Interviewer: The target is dihydrofolate reductase from Cytophagia: MRISLIVAMSENRAIGLKGRLPWPHLPNDWANFFKVTEGCRMIMGRKSYDTPDRLWSKAGNFVITRQADFPLDEGFERASSLEEALEYCKEDNEVFVIGGEEIFRQALPIADCIHLTLVHGVFEGDAFFPAFNEANFYIKSRQEFPADSSHLYSYEFLVYERKH

The starting nanobody, numbered sequentially like the target, is: QVQLQESGGGLVQAGGSLRLSCTTSGFTFEMYIDSWFRQAPGEEREFVGAIFWNGLGSDYADSVKGRFTISRDNAKNTFYLQMNSLKTEDTAVYYCARFEFDGDTPPYTVWGQGTQVTVSS

Predicted structure:
Amino acid sequence: MRISLIVAMSENRAIGLKGRLPWPHLPNDWANFFKVTEGCRMIMGRKSYDTPDRLWSKAGNFVITRQADFPLDEGFERASSLEEALEYCKEDNEVFVIGGEEIFRQALPIADCIHLTLVHGVFEGDAFFPAFNEANFYIKSRQEFPADSSHLYSYEFLVYERKH
Amino acid sequence: QVQLQESGGGLVQAGGSLRLSCTTSGFTFEMYIDSWFRQAPGEEREFVGAIFWNGLGSDYADSVKGRFTISRDNAKNTFYLQMNSLKTEDTAVYYCARFEFDGDTPPYTVWGQGTQVTVSS
């Protein structure tokens, strides 16, 4: 089973601020998210689930929480740990970890791939994408996009693939 | 290509409410992000808020959060901006937009023509 992370971060590695993205609306980042994750199950932390702007998959979603009675909406299942969520997804071809910071920290050592959106700018944040040893990965693809009428900032999509 | 038409603009007193509509027609992709922008005279166009085609994601500018809400009625091919507790600073031309993508072709944004909202003190 392939374990992939998908994350959008600023130049200072901010991924969130008060339950929202730190930057203004970037619709092509959302388009990329849905295209990349199509048909795959997702794994998220409780904080990512508890945001009104949470993302989800039609294929299924796991919310990591130790609270056995934590209420979940239709389409979401509880897992007590990242390891338990991955065991449930054992028969999947690929699974996506979508955050937040603590779940990314746990997943990074075992990730096969990182789908990274780098938003060009420094933004205030209260959650950050953990540093990782980039020497363990090669850049499989890189696409740069300028700012335009619906995107206030330029950005780029990077795909990091783990070296053997 | 999808076509967008705004309606519901007008004059309203500060503290009041107004509901804008954006009616969509024509060919559309399965995946899209519906959004509202605004532009006051002499200012850059400003993001107001957005919602996914599936209704499960939304985002709002800090200046309108808690006061404005985007909703959709798929049966009517219409999405809305409900504006409450309006301030004179909300005076602008409001534009609806749809960002369309299918994964195989370059994505694009279609804009409406704009509707004037004027908030008087």

Designer: Every structure and binding effect here is predicted, and none is measured.

Interviewer: Which way does binding move with the binder mutations p.Ile33Tyr, p.Asn54Gly and p.Gly103Trp?

Designer: Sharply downward, by prediction. In the starting design, our baseline, CDR1 Ile33 rests against the target's Pro27 and Trp30, while CDR2 Asn54 and CDR3 Gly103 only graze its Phe34 and Lys35, respectively. Tyrosine may be too bulky at 33, but the variant has no reliable bound model, and the three effects can't be separated.

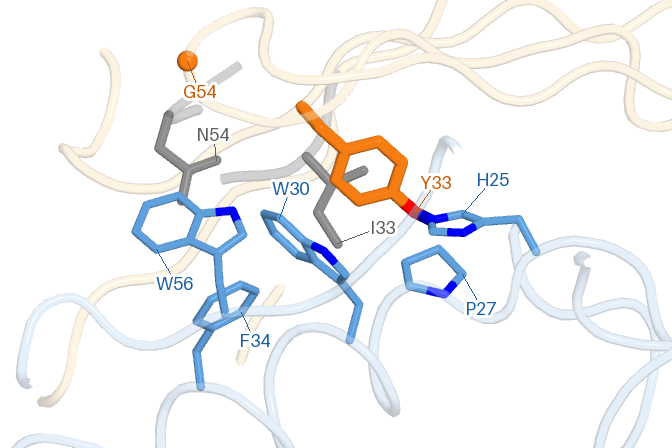
Binder mutations p.Ile33Tyr and p.Asn54Gly near target Pro27, Trp30 and Phe34, with old side chains gray, new ones orange and target residues blue. Here and below, any dashes link polar atoms that lie close in one sampled model; some don't hold up in repeat predictions, and the text doesn't count them.

Interviewer: Are p.Leu56Gly, p.Ser58Thr and p.Phe99Tyr likely to strengthen binding?

Designer: No, they are predicted to weaken it. In the baseline's CDR2, Leu56 lies against target Trp56 and Ser58 brushes target Asp53. CDR3 Phe99 covers target Pro27 and Asn28, where an added hydroxyl might be hard to bury. With no dependable pose, that is only a guess.

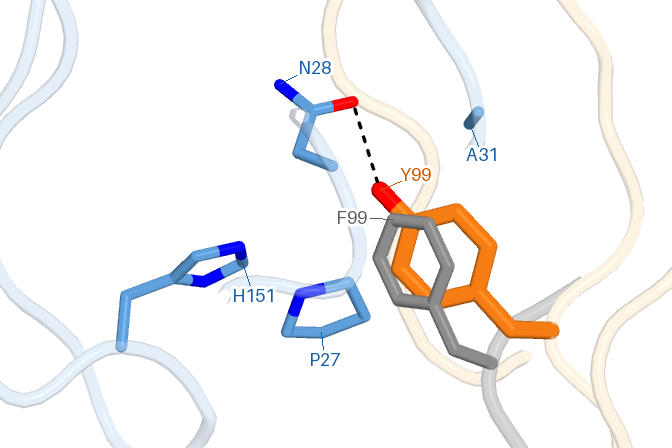
Binder mutation p.Phe99Tyr with target Pro27, Asn28, Ala31 and His151.

Interviewer: Is the design with p.Ala50Thr, p.Phe99His and p.Pro107Gln stronger or weaker than the baseline?

Designer: Much weaker, as modelled. The binder's Ala50 originally sits against target Trp30, and its Pro107 skims target Asn28, which Phe99 also contacts. All three replacements are more polar, which could spoil hydrophobic packing, though their new contacts are uncertain.

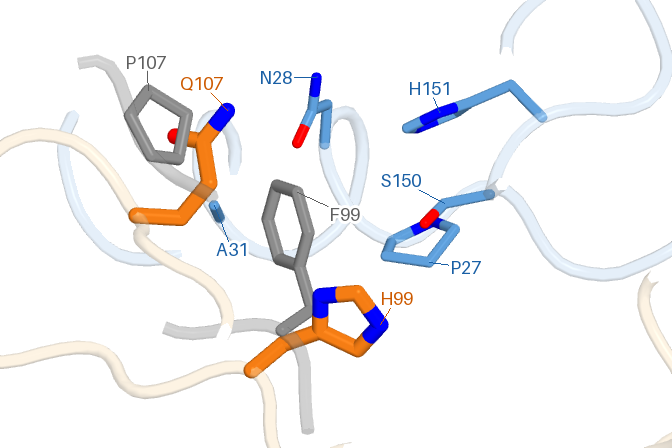
Binder mutations p.Phe99His and p.Pro107Gln near target Pro27, Asn28 and Ser150.

Interviewer: Does p.Asn54Tyr leave affinity intact?

Designer: Yes, predicted affinity is about the same. The asparagine hardly reaches target Phe34, whereas the tyrosine leans on target Trp56. Elsewhere, target Arg20 loses a hydrogen bond to binder Tyr60's backbone and a salt bridge to binder Asp62. Gain and loss may cancel, and the mutation isn't kept.

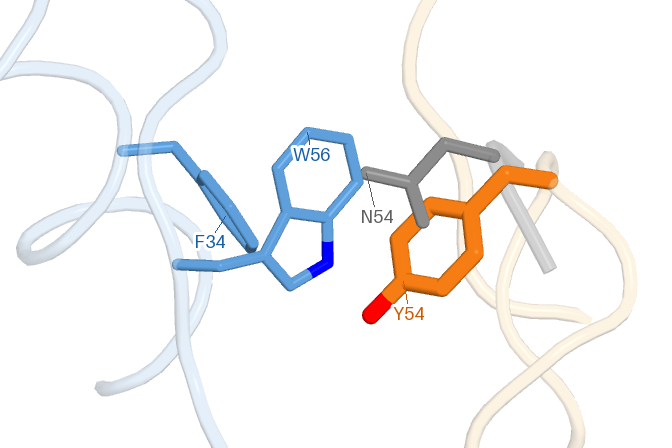
Binder mutation p.Asn54Tyr with target Phe34 and Trp56.

Interviewer: Do p.Phe52Leu and p.Phe99Leu make the binder stick better?

Designer: No, computed binding is worse. CDR2 Phe52 sits in a hydrophobic patch formed by the target's Trp30, Phe34 and Leu55, and Phe99 meets its Pro27 and Asn28. Leucine stays greasy but lacks the flat ring. Either loss could matter, and no trustworthy pose settles which.

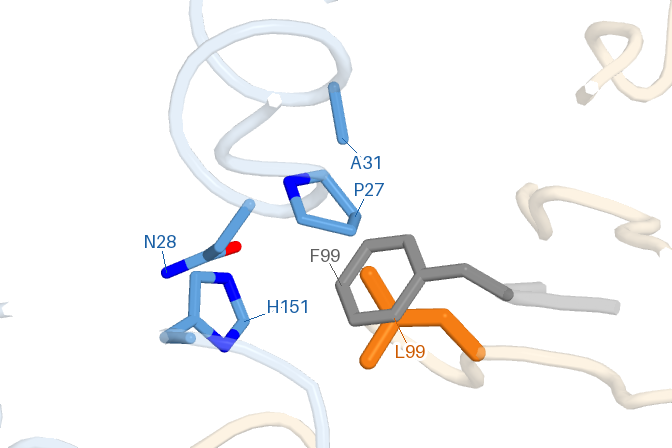
Binder mutation p.Phe99Leu with target Pro27, Asn28, Ala31 and His151.

Interviewer: Would a design with p.Leu56Val, p.Ser58Val and p.Thr109Leu lose grip?

Designer: Yes, its predicted grip loosens greatly, and its placement is unclear. CDR3 Thr109 hydrogen-bonds to target Ser150, which a leucine side chain cannot do. The valines also shorten the side chain against target Trp56 and remove a hydroxyl near target Asp53, so the blame may be shared.

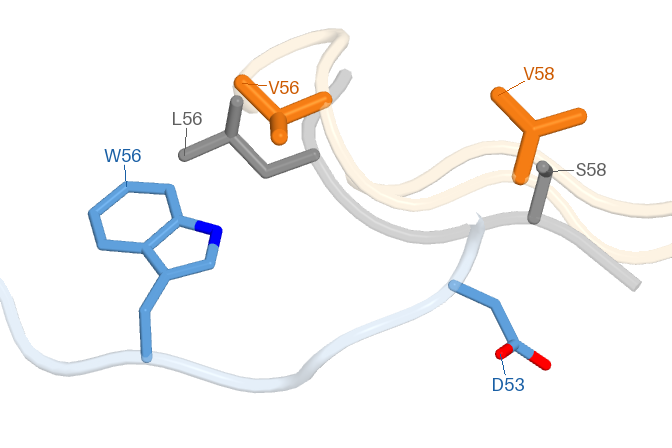
Binder mutations p.Leu56Val and p.Ser58Val with target Asp53 and Trp56.

Interviewer: In which direction do p.Phe99Leu and p.Pro107Thr take binding?

Designer: Steeply down in the prediction, with no credible pose. Both original CDR3 residues touch target Asn28, the proline only lightly. Every design changing Phe99 has now fared worse, which suggests its ring suits this helix, although it has always changed in company.

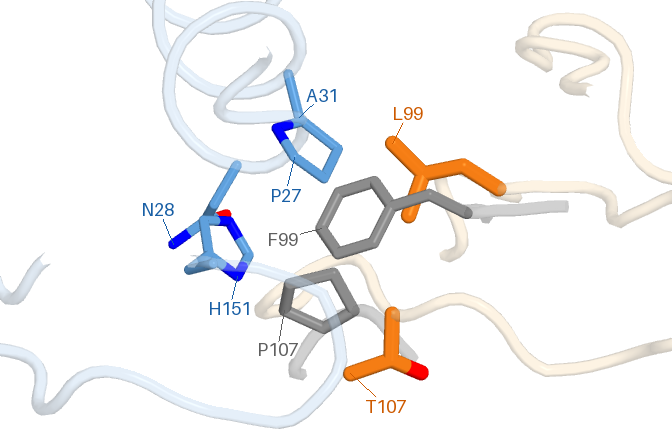
Binder mutations p.Phe99Leu and p.Pro107Thr near target Pro27, Asn28 and Ala31.

Interviewer: Is pairing p.Phe52Leu with p.Leu56Gly likely to strengthen binding?

Designer: Yes, binding is predicted to improve, and this becomes the baseline. Binder Leu52 keeps target Trp30 and Phe34 but releases Leu55, while binder Gly56 only brushes target Trp56. Framework Phe37 now reaches target Ser150, binder Ala50 meets target His25, and binder Lys65 is no longer near the like-charged target Arg20.

Smaller CDR2 side chains may let the nanobody settle better, though neither mutation earns the credit alone. Their earlier poor results both came alongside changes to Phe99.

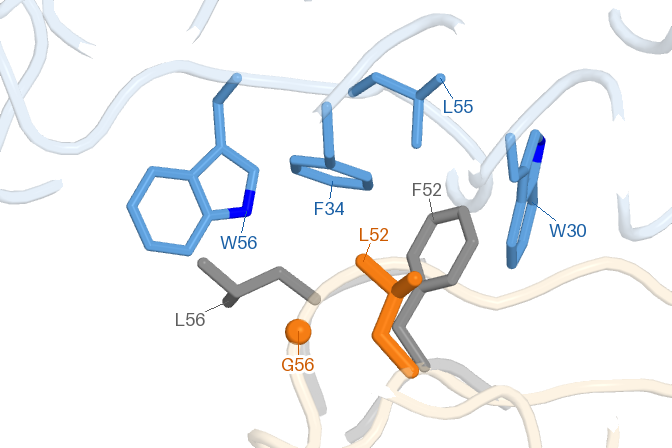
Binder mutations p.Phe52Leu and p.Leu56Gly with target Trp30, Phe34, Leu55 and Trp56.

Interviewer: Is p.Thr109Leu stronger or weaker than this new baseline?

Designer: Weaker, by prediction. Threonine fits against target Ser150 and hydrogen-bonds to it, whereas leucine merely skims Ser149 and Ser150. Framework Trp111 also loses its hydrogen bond to the first serine and its packing against the second. This target loop seems to prefer a small polar partner at 109.

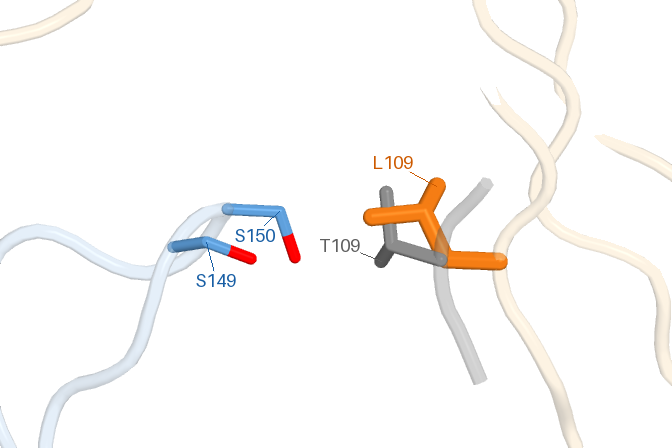
Binder mutation p.Thr109Leu with target Ser149 and Ser150.

Interviewer: Does affinity hold with p.Ser58Thr?

Designer: Yes, computed affinity is essentially unchanged. Binder Ser58 hydrogen-bonds to the backbone of target Pro52, while threonine just grazes target Trp30 and Asp53. Binder Asp59 gains a hydrogen bond to target His25, and binder Lys65 forms a salt bridge with target Asp53 but approaches Arg20 again. It looks like an even trade, and the baseline stays.

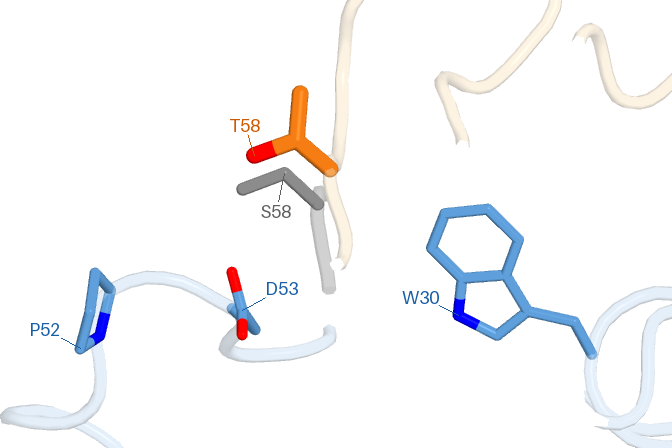
Binder mutation p.Ser58Thr with target Trp30, Pro52 and Asp53.

Interviewer: In your view, does p.Ser58Ala make it stick better?

Designer: No, predicted binding stays roughly where it was. Alanine has no hydroxyl, but its backbone hydrogen-bonds to that of target Pro52. The serine hydroxyl therefore appears dispensable, though Ser58 remains in the baseline.

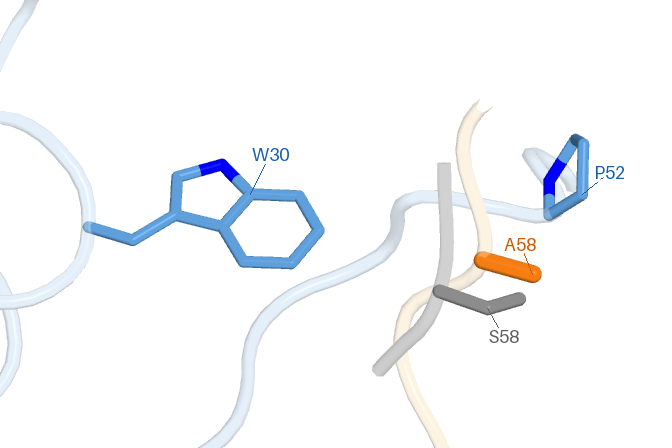
Binder mutation p.Ser58Ala with target Trp30 and Pro52.

Interviewer: Would p.Leu52Phe with p.Asp59Arg loosen its grip?

Designer: Yes, the modelled grip loosens. The restored Phe52 regains target Leu55. CDR2 Arg59 keeps contact with target Trp30, lies against target Asp53 and hydrogen-bonds to its backbone, but gives up the aspartate's salt bridge to target Arg20. Reversing that charge is a plausible cost. So is restoring the ring, since the contacts gained by binder Phe37 and Ala50 rearrange too.

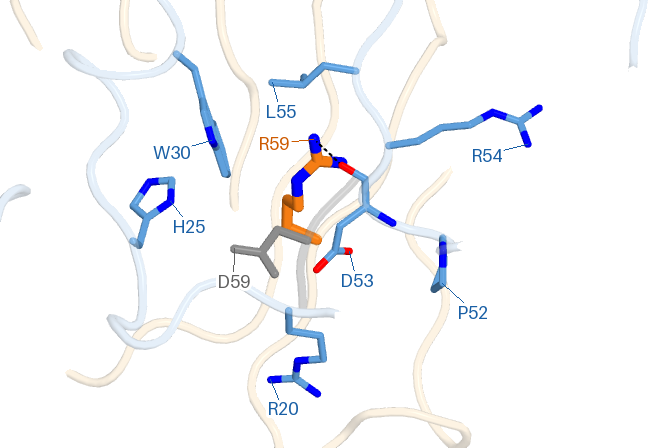
Binder mutation p.Asp59Arg near target Arg20, Trp30 and Asp53.

Interviewer: Which way does binding go with p.Ala50Leu, p.Trp53Leu and p.Asp59Tyr?

Designer: Far downward, as computed. In the baseline, these CDR2 residues contact the target's His25, Phe34 and Arg20, respectively. Leucine may crowd position 50, and tyrosine cannot keep the salt bridge, but there is no reliable complex to confirm either idea.

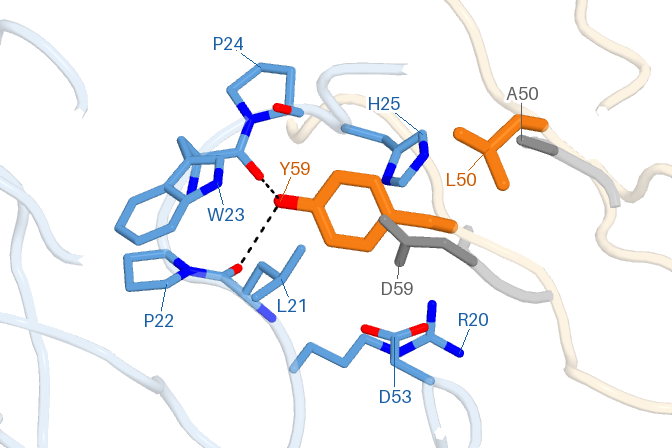
Binder mutations p.Asp59Tyr and p.Ala50Leu near target Arg20, His25 and Asp53.

Interviewer: Is p.Phe99Pro likely to strengthen binding?

Designer: No, it is expected to weaken it severely. Phe99 contacts the target's Pro27, Asn28 and His151 in this baseline. Proline removes the aromatic ring and constrains the backbone, so lost packing or a distorted CDR3 could be responsible. The variant can't be placed with confidence.

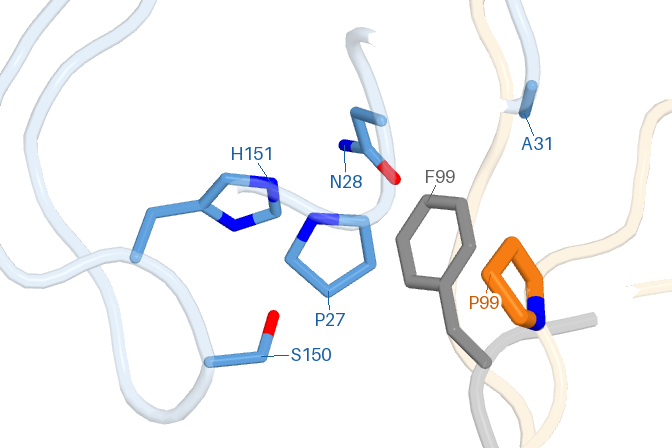
Binder mutation p.Phe99Pro near target Pro27, Asn28 and His151.

Interviewer: Do p.Trp53Ser, p.Asn54Ile and p.Phe101Trp give a stronger or weaker binder?

Designer: A stronger one by prediction, and all three join the baseline. Binder Ser53 gives up target Phe34, but CDR3 Trp101 picks it up while keeping target Ala31 and Lys35. Ile54 presses on target Trp56, which asparagine only brushed.

Binder Glu30 also gains a salt bridge to target Lys58, and binder Met31 reaches Phe34, although Tyr60 loses its backbone bond to target Arg20. Better hydrophobic coverage may explain the gain, but the individual shares are unknown.

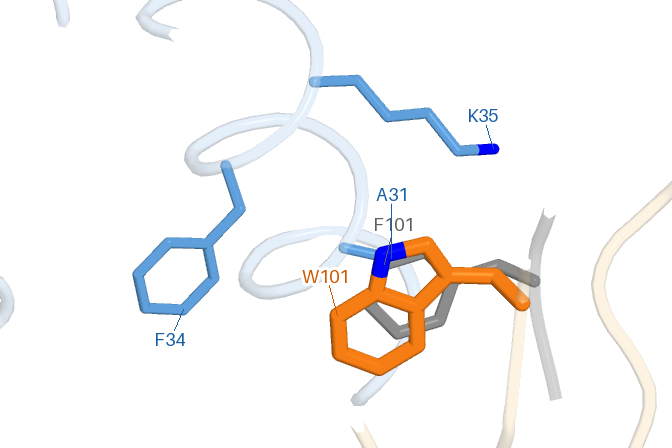
Binder mutation p.Phe101Trp with target Ala31, Phe34 and Lys35.

Interviewer: Does the reversal p.Trp101Phe leave affinity intact?

Designer: Yes, modelled affinity is about level. Phenylalanine keeps target Ala31, loses Phe34 and hydrogen-bonds to Lys35 through its own backbone. This suggests the preceding gain owes more to the changes at binder positions 53 and 54 than to the larger ring. Trp101 stays in the baseline.

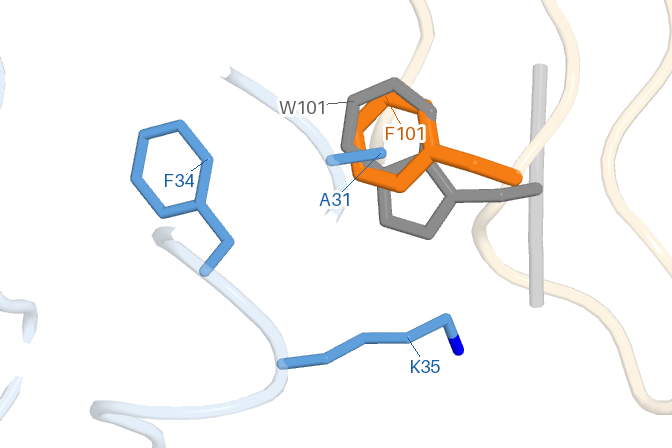
Binder mutation p.Trp101Phe with target Ala31, Phe34 and Lys35.

Interviewer: Would the binder lose grip with p.Gly55Arg, p.Ser58Arg and p.Asp59Ile?

Designer: Yes, a great deal of it, according to the prediction. Binder Gly55 skims target Trp56, Ser58 shares a backbone hydrogen bond with target Pro52, and Asp59 pairs with target Arg20. Adding two bulky positive residues while removing a negative one could cause crowding and repulsion, though no clear pose emerges.

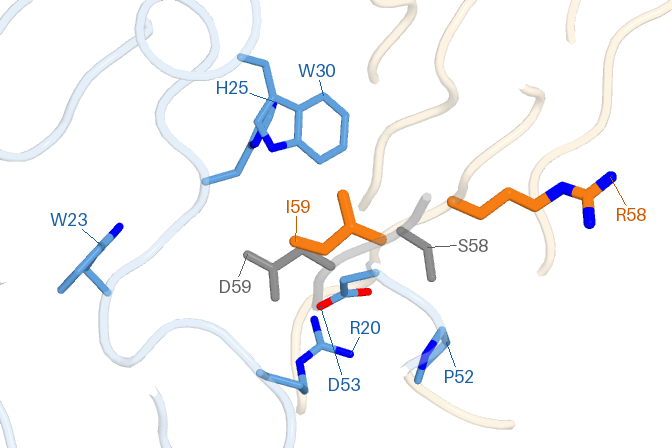
Binder mutations p.Asp59Ile and p.Ser58Arg near target Arg20, His25 and Pro52.

Interviewer: Does p.Pro107Asn make the binder stick better?

Designer: Yes, predicted binding improves, and the mutation is kept. Proline only grazes target Asn28 and Lys35, whereas asparagine hydrogen-bonds to target Asp148 and Ser150. An amide can both donate and accept hydrogen bonds, which probably suits that polar loop.

The pose also shifts, which may contribute. Binder Gly55 and Ser58 gain hydrogen bonds to target Trp56 and Asp53, respectively, and binder Ala50 moves from target His25 to Trp30.

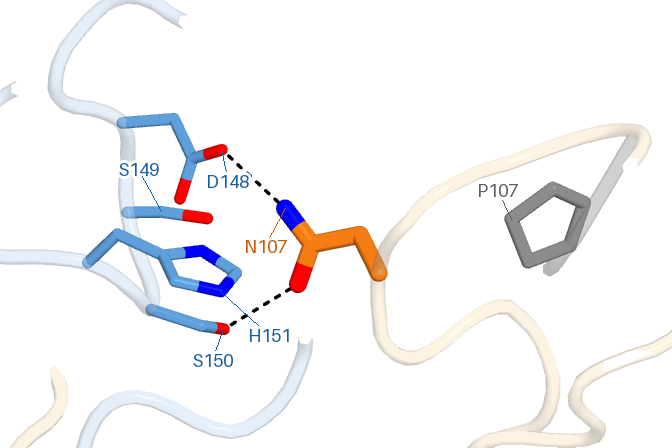
Binder mutation p.Pro107Asn, with the old binder laid onto the new pose, near target Asp148, Ser149, Ser150 and His151.

Interviewer: Which design is best overall?

Designer: The one carrying p.Phe52Leu, p.Trp53Ser, p.Asn54Ile, p.Leu56Gly, p.Phe101Trp and p.Pro107Asn. It is predicted to bind far better than the start, with a confidently modelled interface.

Its sequence is: QVQLQESGGGLVQAGGSLRLSCTTSGFTFEMYIDSWFRQAPGEEREFVGAILSIGGGSDYADSVKGRFTISRDNAKNTFYLQMNSLKTEDTAVYYCARFEWDGDTPNYTVWGQGTQVTVSS

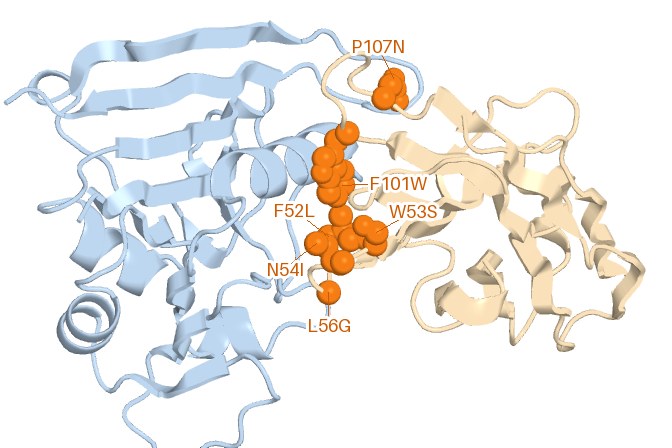
The whole final complex, with the target pale blue, the binder pale orange and side chains that differ from the start as orange spheres.

Interviewer: What does this target want from a binder?

Designer: The predictions favor hydrophobic cover for the target helix bearing Pro27, Trp30, Ala31 and Phe34. The binder supplies Ile33, a small Ala50, Leu52, Phe99 and either phenylalanine or tryptophan at 101. In CDR2, they favor Leu52 paired with Gly56, and Ser53 paired with Ile54, which ends up against target Lys58.

For the target loop from Asp148 to Ser150, they favor polar partners, asparagine at binder position 107 and threonine over leucine at 109. Position 58 tolerates serine, threonine or alanine. Binder Asp59, which finishes hydrogen-bonded to target His25 rather than paired with Arg20, looks worth keeping, though it is never changed alone.

They disfavor replacing Phe99, and designs that add bulk at binder positions 33 or 50 or arginines at 55, 58 or 59. Most of those warnings rest on combined mutations, so they apply less certainly to any single one.